User: The target is a KTSC domain-containing protein from Bacillaceae, possibly just one domain of it, and the binder is a nanobody.

Target sequence: MQFTTFHSEEWNLKTFHTIGYQKDSETLHVCLHGGSTLEVLGVTEQRLFEFILAPYKEQYLQNQLLPNHEVKVVQSKS

Starting nanobody: EVQLVESGGGLVQPGGSLRLSCAASGFTISTYIMAWYRQAPGKGRELVAGISESGMLKYADSVKGRFTISRDNAKNTLYLQMNSLRPEDTAVYYCAAFRLPGYLSRLEEHWGQGTLVTVSS

Co-folded model of the target and the binder:
Amino acid sequence: MQFTTFHSEEWNLKTFHTIGYQKDSETLHVCLHGGSTLEVLGVTEQRLFEFILAPYKEQYLQNQLLPNHEVKVVQSKS
Amino acid sequence: EVQLVESGGGLVQPGGSLRLSCAASGFTISTYIMAWYRQAPGKGRELVAGISESGMLKYADSVKGRFTISRDNAKNTLYLQMNSLRPEDTAVYYCAAFRLPGYLSRLEEHWGQGTLVTVSS
Repeated sequence: MQFTTFHSEEWNLKTFHTIGYQKDSETLHVCLHGGSTLEVLGVTEQRLFEFILAPYKEQYLQNQLLPNHEVKVVQSKS
Repeated sequence: EVQLVESGGGLVQPGGSLRLSCAASGFTISTYIMAWYRQAPGKGRELVAGISESGMLKYADSVKGRFTISRDNAKNTLYLQMNSLRPEDTAVYYCAAFRLPGYLSRLEEHWGQGTLVTVSS
């Protein structure tokens, strides 16, 4: 699983900066700053492509991903 | 040095056409997601169009049927053909390049400096 960190301030991200994607299971991982990870299921490569391009990624997550996909919340261990 | 350099902006009348170019140096665009964004004064940046390394396409609803994104891998150049231009298309247009995770573990983000497009009667 590859993790990607968004560095540019153009994205104006506050709740996460790191995502991971597993192509074989079509699972997007969104690593929240609080230590939880959202596992967003059924995310196709087209959907991931659209997410990467979205200028307002927090809004895309809330309005396009979370309402349209099964989501699991996973706590990371400290 | 990695650079993206936009060109082709200018003043055009409503209904006109313009072709933007984005010349890349320091990397090969064929393995990147390439995109055009625009920002009008006092407004947020919006996606105009994107093309993935595998040819997936995304257009903003406001430009579908009027704008076409394309790339020429031999010239290492991204294009945006803009037809039927409207005053609301007036903005600074930015070229951007992103590399999705694969064998590489790091996101690459590269941005151009922008080219102004003004659509005015």

Where do they meet?

Reply: The site includes helical target residues W11, F49, I52 and L53, with the strand around T4 nearby. Numbering runs sequentially along each chain, without an antibody scheme. All structures and binding effects here are computed, not measured.

User: Each mutant is compared with the reference, the best nanobody so far. What does E108→Y do?

Reply: It leaves the nanobody about as likely to bind, by the model. Neither side chain at this CDR3 position touches the target consistently, and neighbouring E109 stops packing against target W11. The starting design remains the reference.

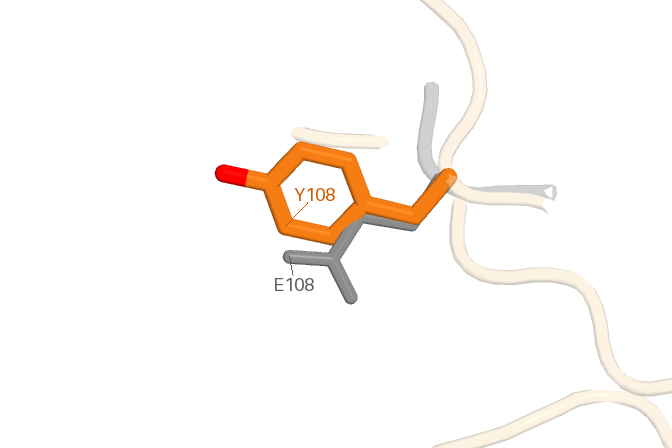
E108→Y is shown with the old side chain gray and the new one orange; target residues, otherwise blue, are too distant to appear. Here and below, any dashes link polar atoms that lie close in one sampled model; the discussion ignores those that don't recur across predictions.

User: What about S52→F + G102→W?

Reply: This mutant is expected to be a far weaker binder and is dropped. In CDR2, phenylalanine adds target L53 to serine's contact with F49, but binder L57 loses its backbone hydrogen bond to target Q46. The CDR3 tryptophan finds no steady partner. The ring at 52 may displace CDR2, though neither mutation is isolated.

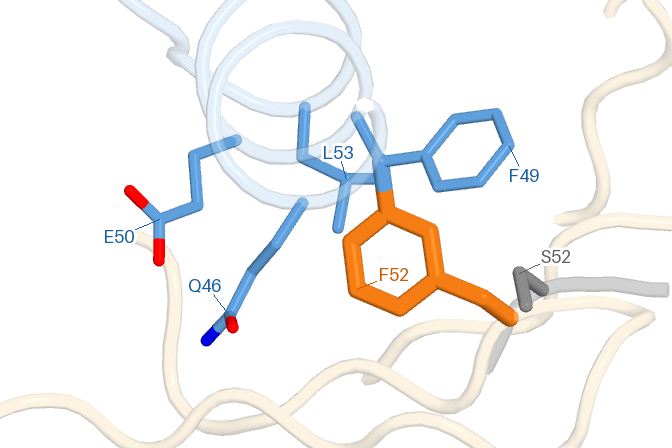
S52→F is shown with target Q46, F49, E50 and L53.

User: And L104→I?

Reply: Predicted binding is essentially unchanged. Isoleucine rests against target F3, where the CDR3 leucine has no steady contact, but that brings no clear benefit, so leucine stays.

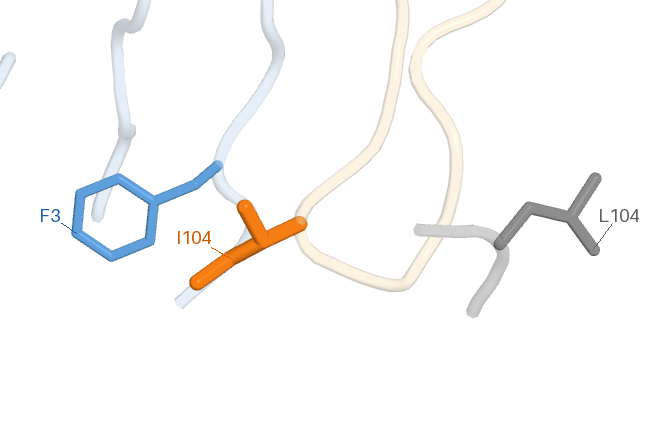
L104→I appears beside target F3, with the old binder laid onto the new pose.

User: How does M56→I + L107→W fare?

Reply: It is expected to bind about as well as the reference, which stands. In CDR2, isoleucine keeps target F49 but gives up methionine's reach to E45 and Q46, and the backbone bond to Q46 goes too. In CDR3, tryptophan adds target I52 to T4 and F6. The gains and losses may cancel.

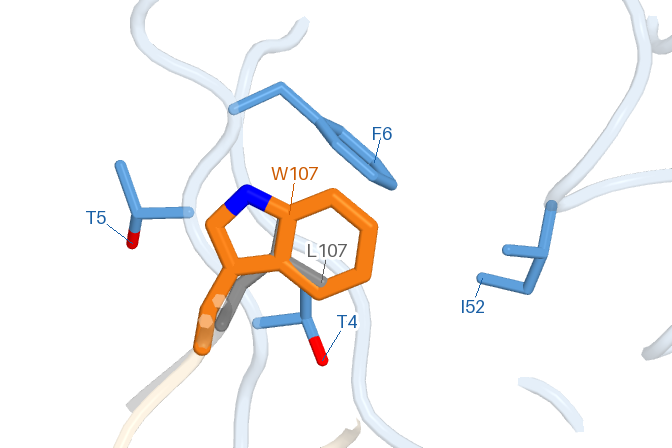
L107→W is shown among target T4, T5, F6 and I52.

User: What happens with G50→L + Y103→H?

Reply: The model makes this mutant far less likely to bind, and it is discarded. It cannot be placed reliably on the target, so there are no new contacts to interpret. In the reference, CDR2's G50 grazes target F49 and L53, while CDR3's Y103 has no steady contact. Leucine may need room that only glycine leaves.

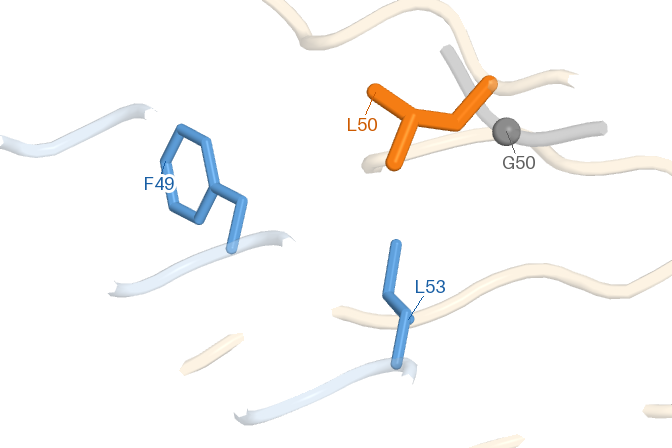
G50→L is shown with target F49 and L53.

User: And G102→Y?

Reply: This one is expected to be a stronger binder and becomes the reference. Both glycine and tyrosine merely brush target Q2 from CDR3, so the contacts do not explain the gain.

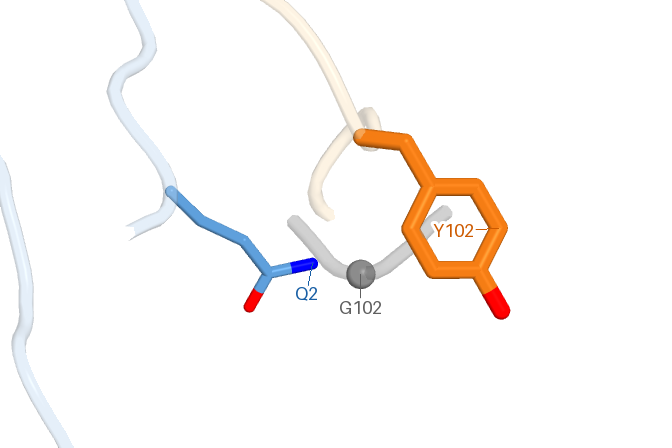
G102→Y appears near target Q2, with the old binder laid onto the new pose.

User: What does G50→W + S52→I do?

Reply: Binding becomes less likely, by the model, and the pair is left behind. Tryptophan lies against target Q46, F49 and L53, and isoleucine keeps serine's contact with F49. Binder K58 gains a salt bridge to target E50, but both it and binder M56 lose target F49. The added bulk seems to displace existing CDR2 packing.

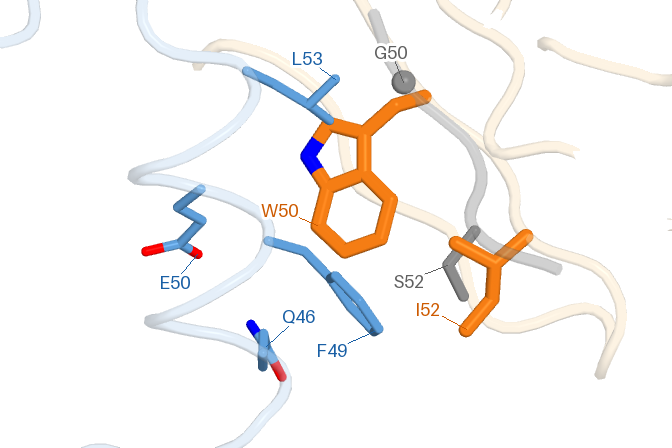
G50→W + S52→I is shown with target Q46, F49, E50 and L53.

User: And G50→H + S52→V at the same positions?

Reply: A weaker binder is again expected, so the reference holds. Histidine meets target L53 and valine meets F49. The same salt bridge forms, and binder M56 and K58 again leave target F49. This suggests that small residues at 50 and 52 let their neighbours settle around that ring.

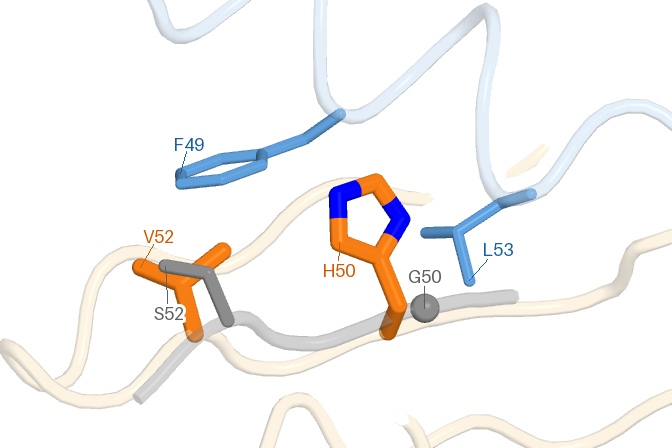
G50→H + S52→V is shown beside target F49 and L53.

User: What about Y103→F + R106→P?

Reply: By the model, this CDR3 mutant is less likely to bind, and it is not kept. Position 103 still skims target F3, and 106 still touches target H7, so the contacts offer little explanation. Proline's backbone restriction could matter, as could the missing tyrosine hydroxyl.

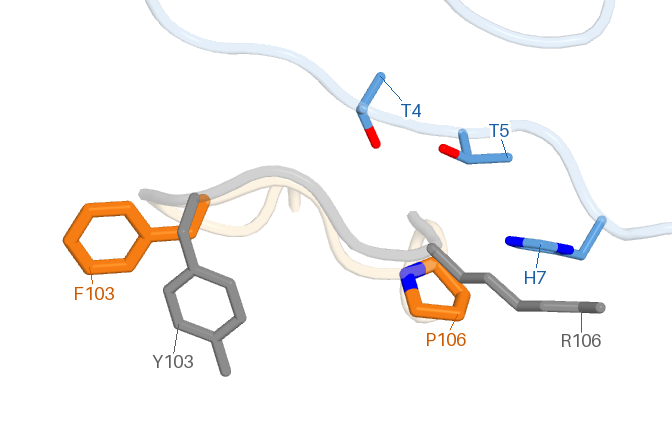
Y103→F + R106→P is shown with target T4, T5 and H7.

User: How does P101→G + Y102→G fare?

Reply: It is more likely to bind, by the model, and is the new reference. Proline's packing against target T4 gives way to a backbone hydrogen bond from glycine, and binder L107 also gains T4. Position 102 loses its faint touch on target Q2. Since 102 is back to its starting glycine, P101→G alone accounts for the gain over the start. Glycine is flexible and has the backbone NH that proline lacks, which may help CDR3 fit the target strand.

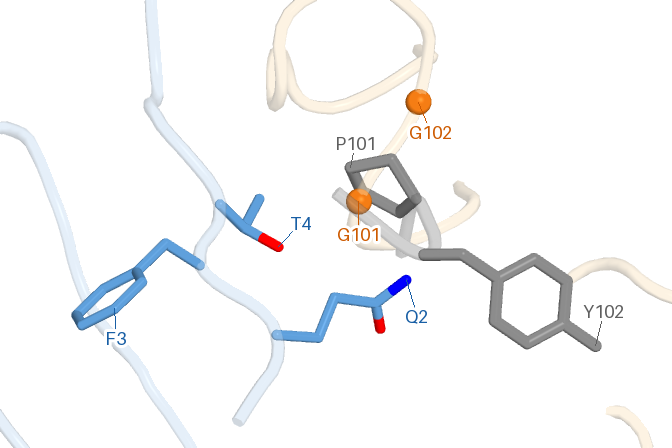
P101→G + Y102→G is shown along target Q2, F3 and T4.

User: And M34→T?

Reply: The modelled likelihood of binding hardly moves. Neither residue at this CDR1 position engages the target steadily, and methionine is retained.

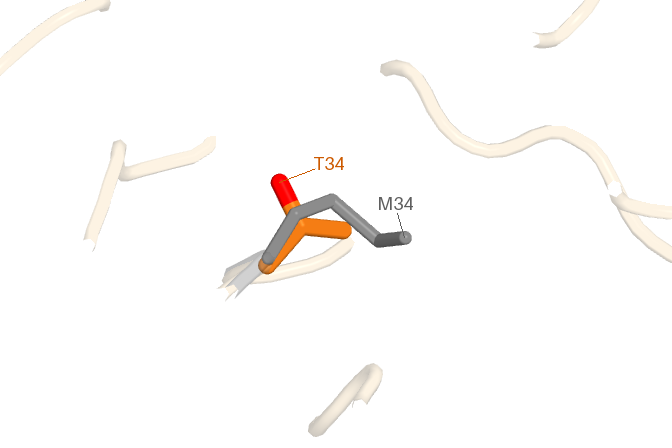
M34→T is shown with no target residue near enough to draw.

User: What comes of A35→F + K58→R?

Reply: Expect a far weaker binder; the reference stays. The mutant has no dependable modelled placement. In the reference, CDR1's A35 lightly touches target L53, while CDR2's K58 lies against target F49 and forms a salt bridge with E50. Arginine preserves the charge, so crowding by phenylalanine is plausible, but either mutation could be responsible.

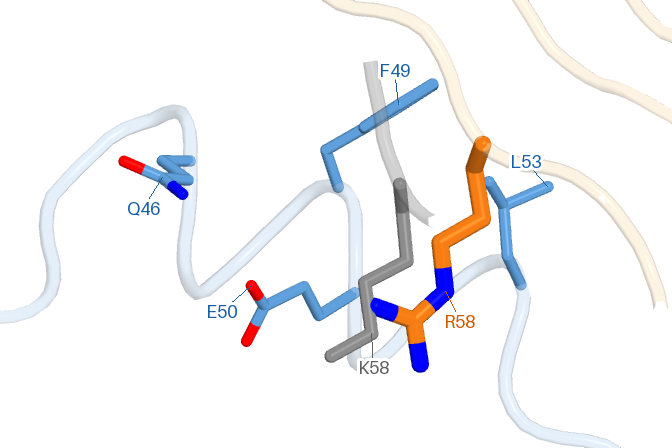
K58→R is shown with target Q46, F49, E50 and L53.

User: What about F98→A + G101→P?

Reply: This mutant is much less likely to bind, by the model, and is set aside. CDR3's F98 covers target W11 and L53, whereas alanine only grazes target I52. Proline loses glycine's bond to target T4, and binder S105 and L107 lose their backbone pairing with target T5. Both hydrophobic packing and strand pairing appear to suffer.

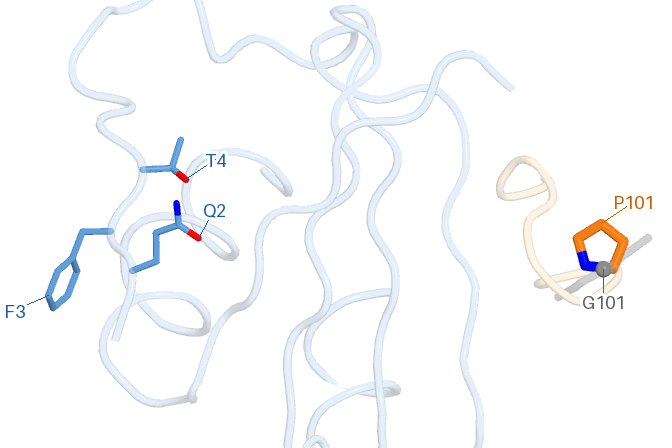
G101→P is shown near target Q2, F3 and T4.

User: And K58→L + R106→P?

Reply: The prediction is a much weaker binder, so the pair is not adopted. Leucine keeps contact with target F49 and E50 but cannot form the salt bridge. Proline still touches target H7, yet binder G101 loses its bond to target T4, and binder L107 leaves target T4 and W11. Despite some new contacts elsewhere, proline may bend CDR3 unfavorably, consistent with the earlier mutant containing it.

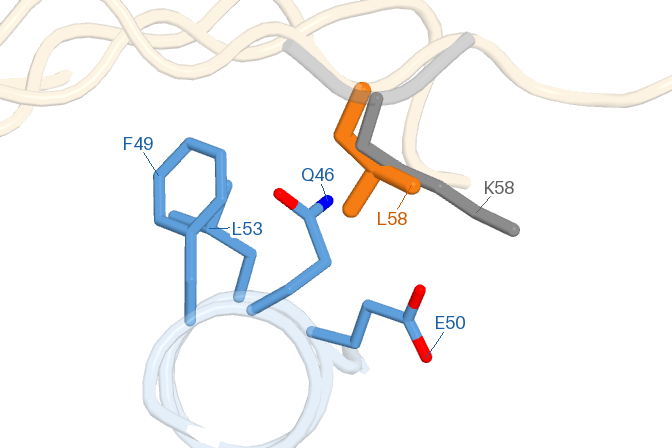
K58→L is shown beside target Q46, F49, E50 and L53.

User: What does G101→P + Y103→F do?

Reply: It makes binding far less likely, by the model, and the reference is unchanged. Phenylalanine gains packing against target F3, but position 101 loses its hydrogen bond to target T4, and binder L107 leaves target W11. Restoring proline undoes the earlier gain and is the likelier cause.

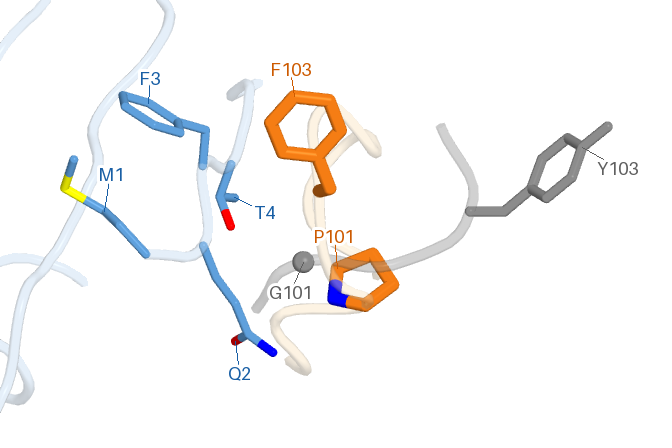
G101→P + Y103→F is shown with target M1, Q2, F3 and T4.

User: How about K58→L + E108→Y?

Reply: This mutant is expected to be a stronger binder, and both mutations enter the reference. Leucine holds target F49 and E50 without the salt bridge, and tyrosine reaches target T4, where glutamate has no steady contact. Binder Y37, R45 and F98 gain target W11, E10 and I52 respectively, while backbone bonds to target Y56 and Q46 disappear. E108→Y is neutral in the starting design, so any benefit from it may depend on G101 or L58.

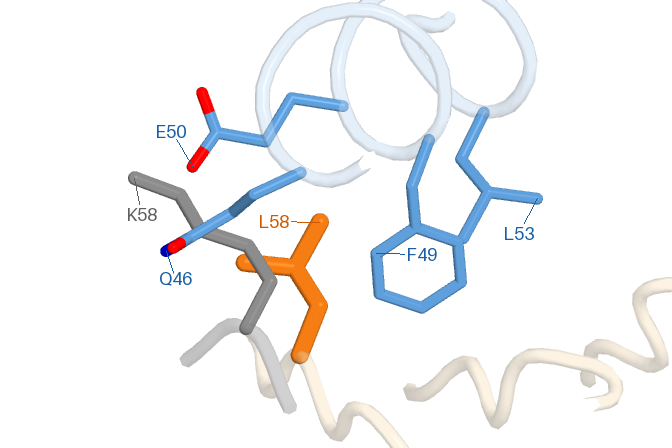
K58→L is shown among target Q46, F49, E50 and L53.

User: And I33→L?

Reply: The model rates it less likely to bind, so isoleucine stays. From CDR1, isoleucine spans target F49, I52 and L53, while leucine misses L53. Binder Y37 and F98 also lose target W11 and I52 respectively, although binder R45 gains a salt bridge to target E10. The two side chains are the same size, so branching shape probably matters here.

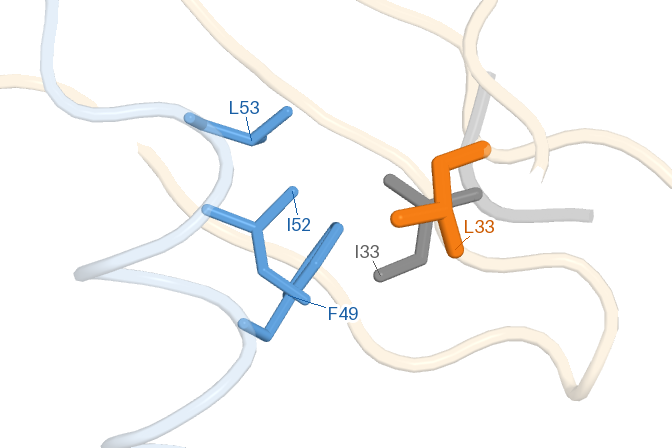
I33→L is shown with target F49, I52 and L53.

User: What happens with A35→W?

Reply: A weaker binder is expected, and alanine is kept. Tryptophan presses against target W11 and L53, where alanine only skims L53. However, binder I33 loses target L53, and framework Y37 loses both its packing on target W11 and its hydrogen bond to the L53 backbone. The large ring seems to take space its neighbours use better.

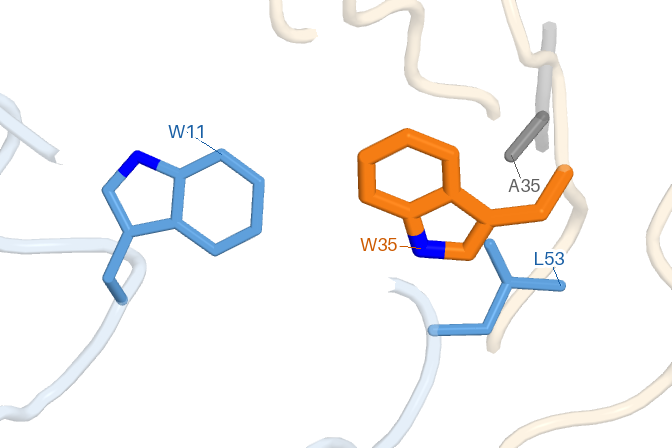
A35→W is shown beside target W11 and L53.

User: What about Y108→F?

Reply: It is far less likely to bind, by the model, so tyrosine remains. Only a hydroxyl is removed, yet position 108 loses target T4, binder R99 loses its backbone bond to T4, and binder L104 leaves target F3. The hydroxyl may help organize CDR3, though no hydrogen bond from it to the target is evident.

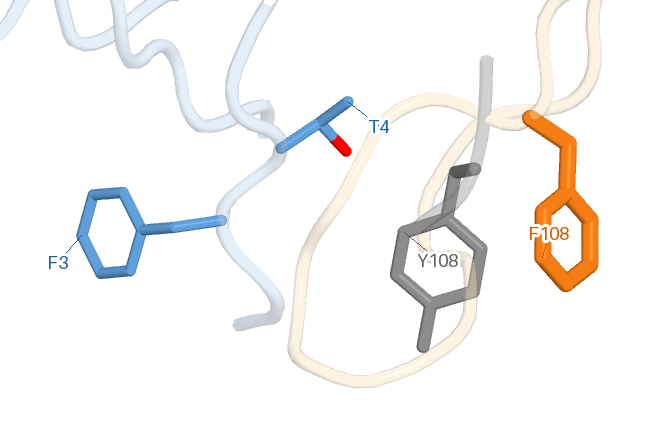
Y108→F is shown near target F3 and T4.

User: Which design is best overall?

Reply: The one carrying K58→L + P101→G + E108→Y. It is expected to be a far stronger binder than the start, and its interface is confidently predicted.

Final nanobody: EVQLVESGGGLVQPGGSLRLSCAASGFTISTYIMAWYRQAPGKGRELVAGISESGMLLYADSVKGRFTISRDNAKNTLYLQMNSLRPEDTAVYYCAAFRLGGYLSRLYEHWGQGTLVTVSS

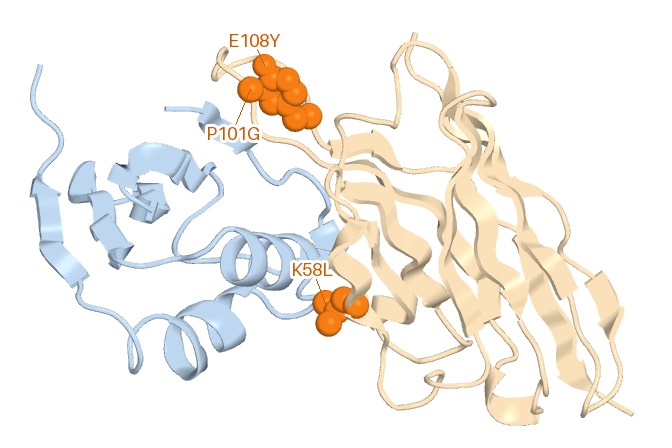
The final complex is shown with the target pale blue, the binder pale orange and the side chains that differ from the start as orange spheres.

User: What does this target want from a binder?

Reply: The predictions favor closely fitted hydrophobic side chains over target F49, I52 and L53, supplied by binder I33, L47, M56, L58 and F98, with isoleucine preferred to leucine at 33. Target W11 is met by the binder's aromatic Y37, F98 and W111 and by a hydrogen bond from E109. Binder Y37 also bonds to the target backbone at L53, and E109 does so at H7 and S8.

Along target F3 and T4, they favor a CDR3 that offers backbone hydrogen bonds from R99 and G101, packing from L100 and L104, and tyrosine rather than phenylalanine at 108.

They disfavor proline at binder 101 and bulk at 35. On the less certain evidence of paired mutations, they also disfavor proline at 106, alanine at 98 and larger residues at 50 and 52. Added contacts tend not to improve predicted binding when they cost neighbouring residues their hold on target W11, F49 or L53.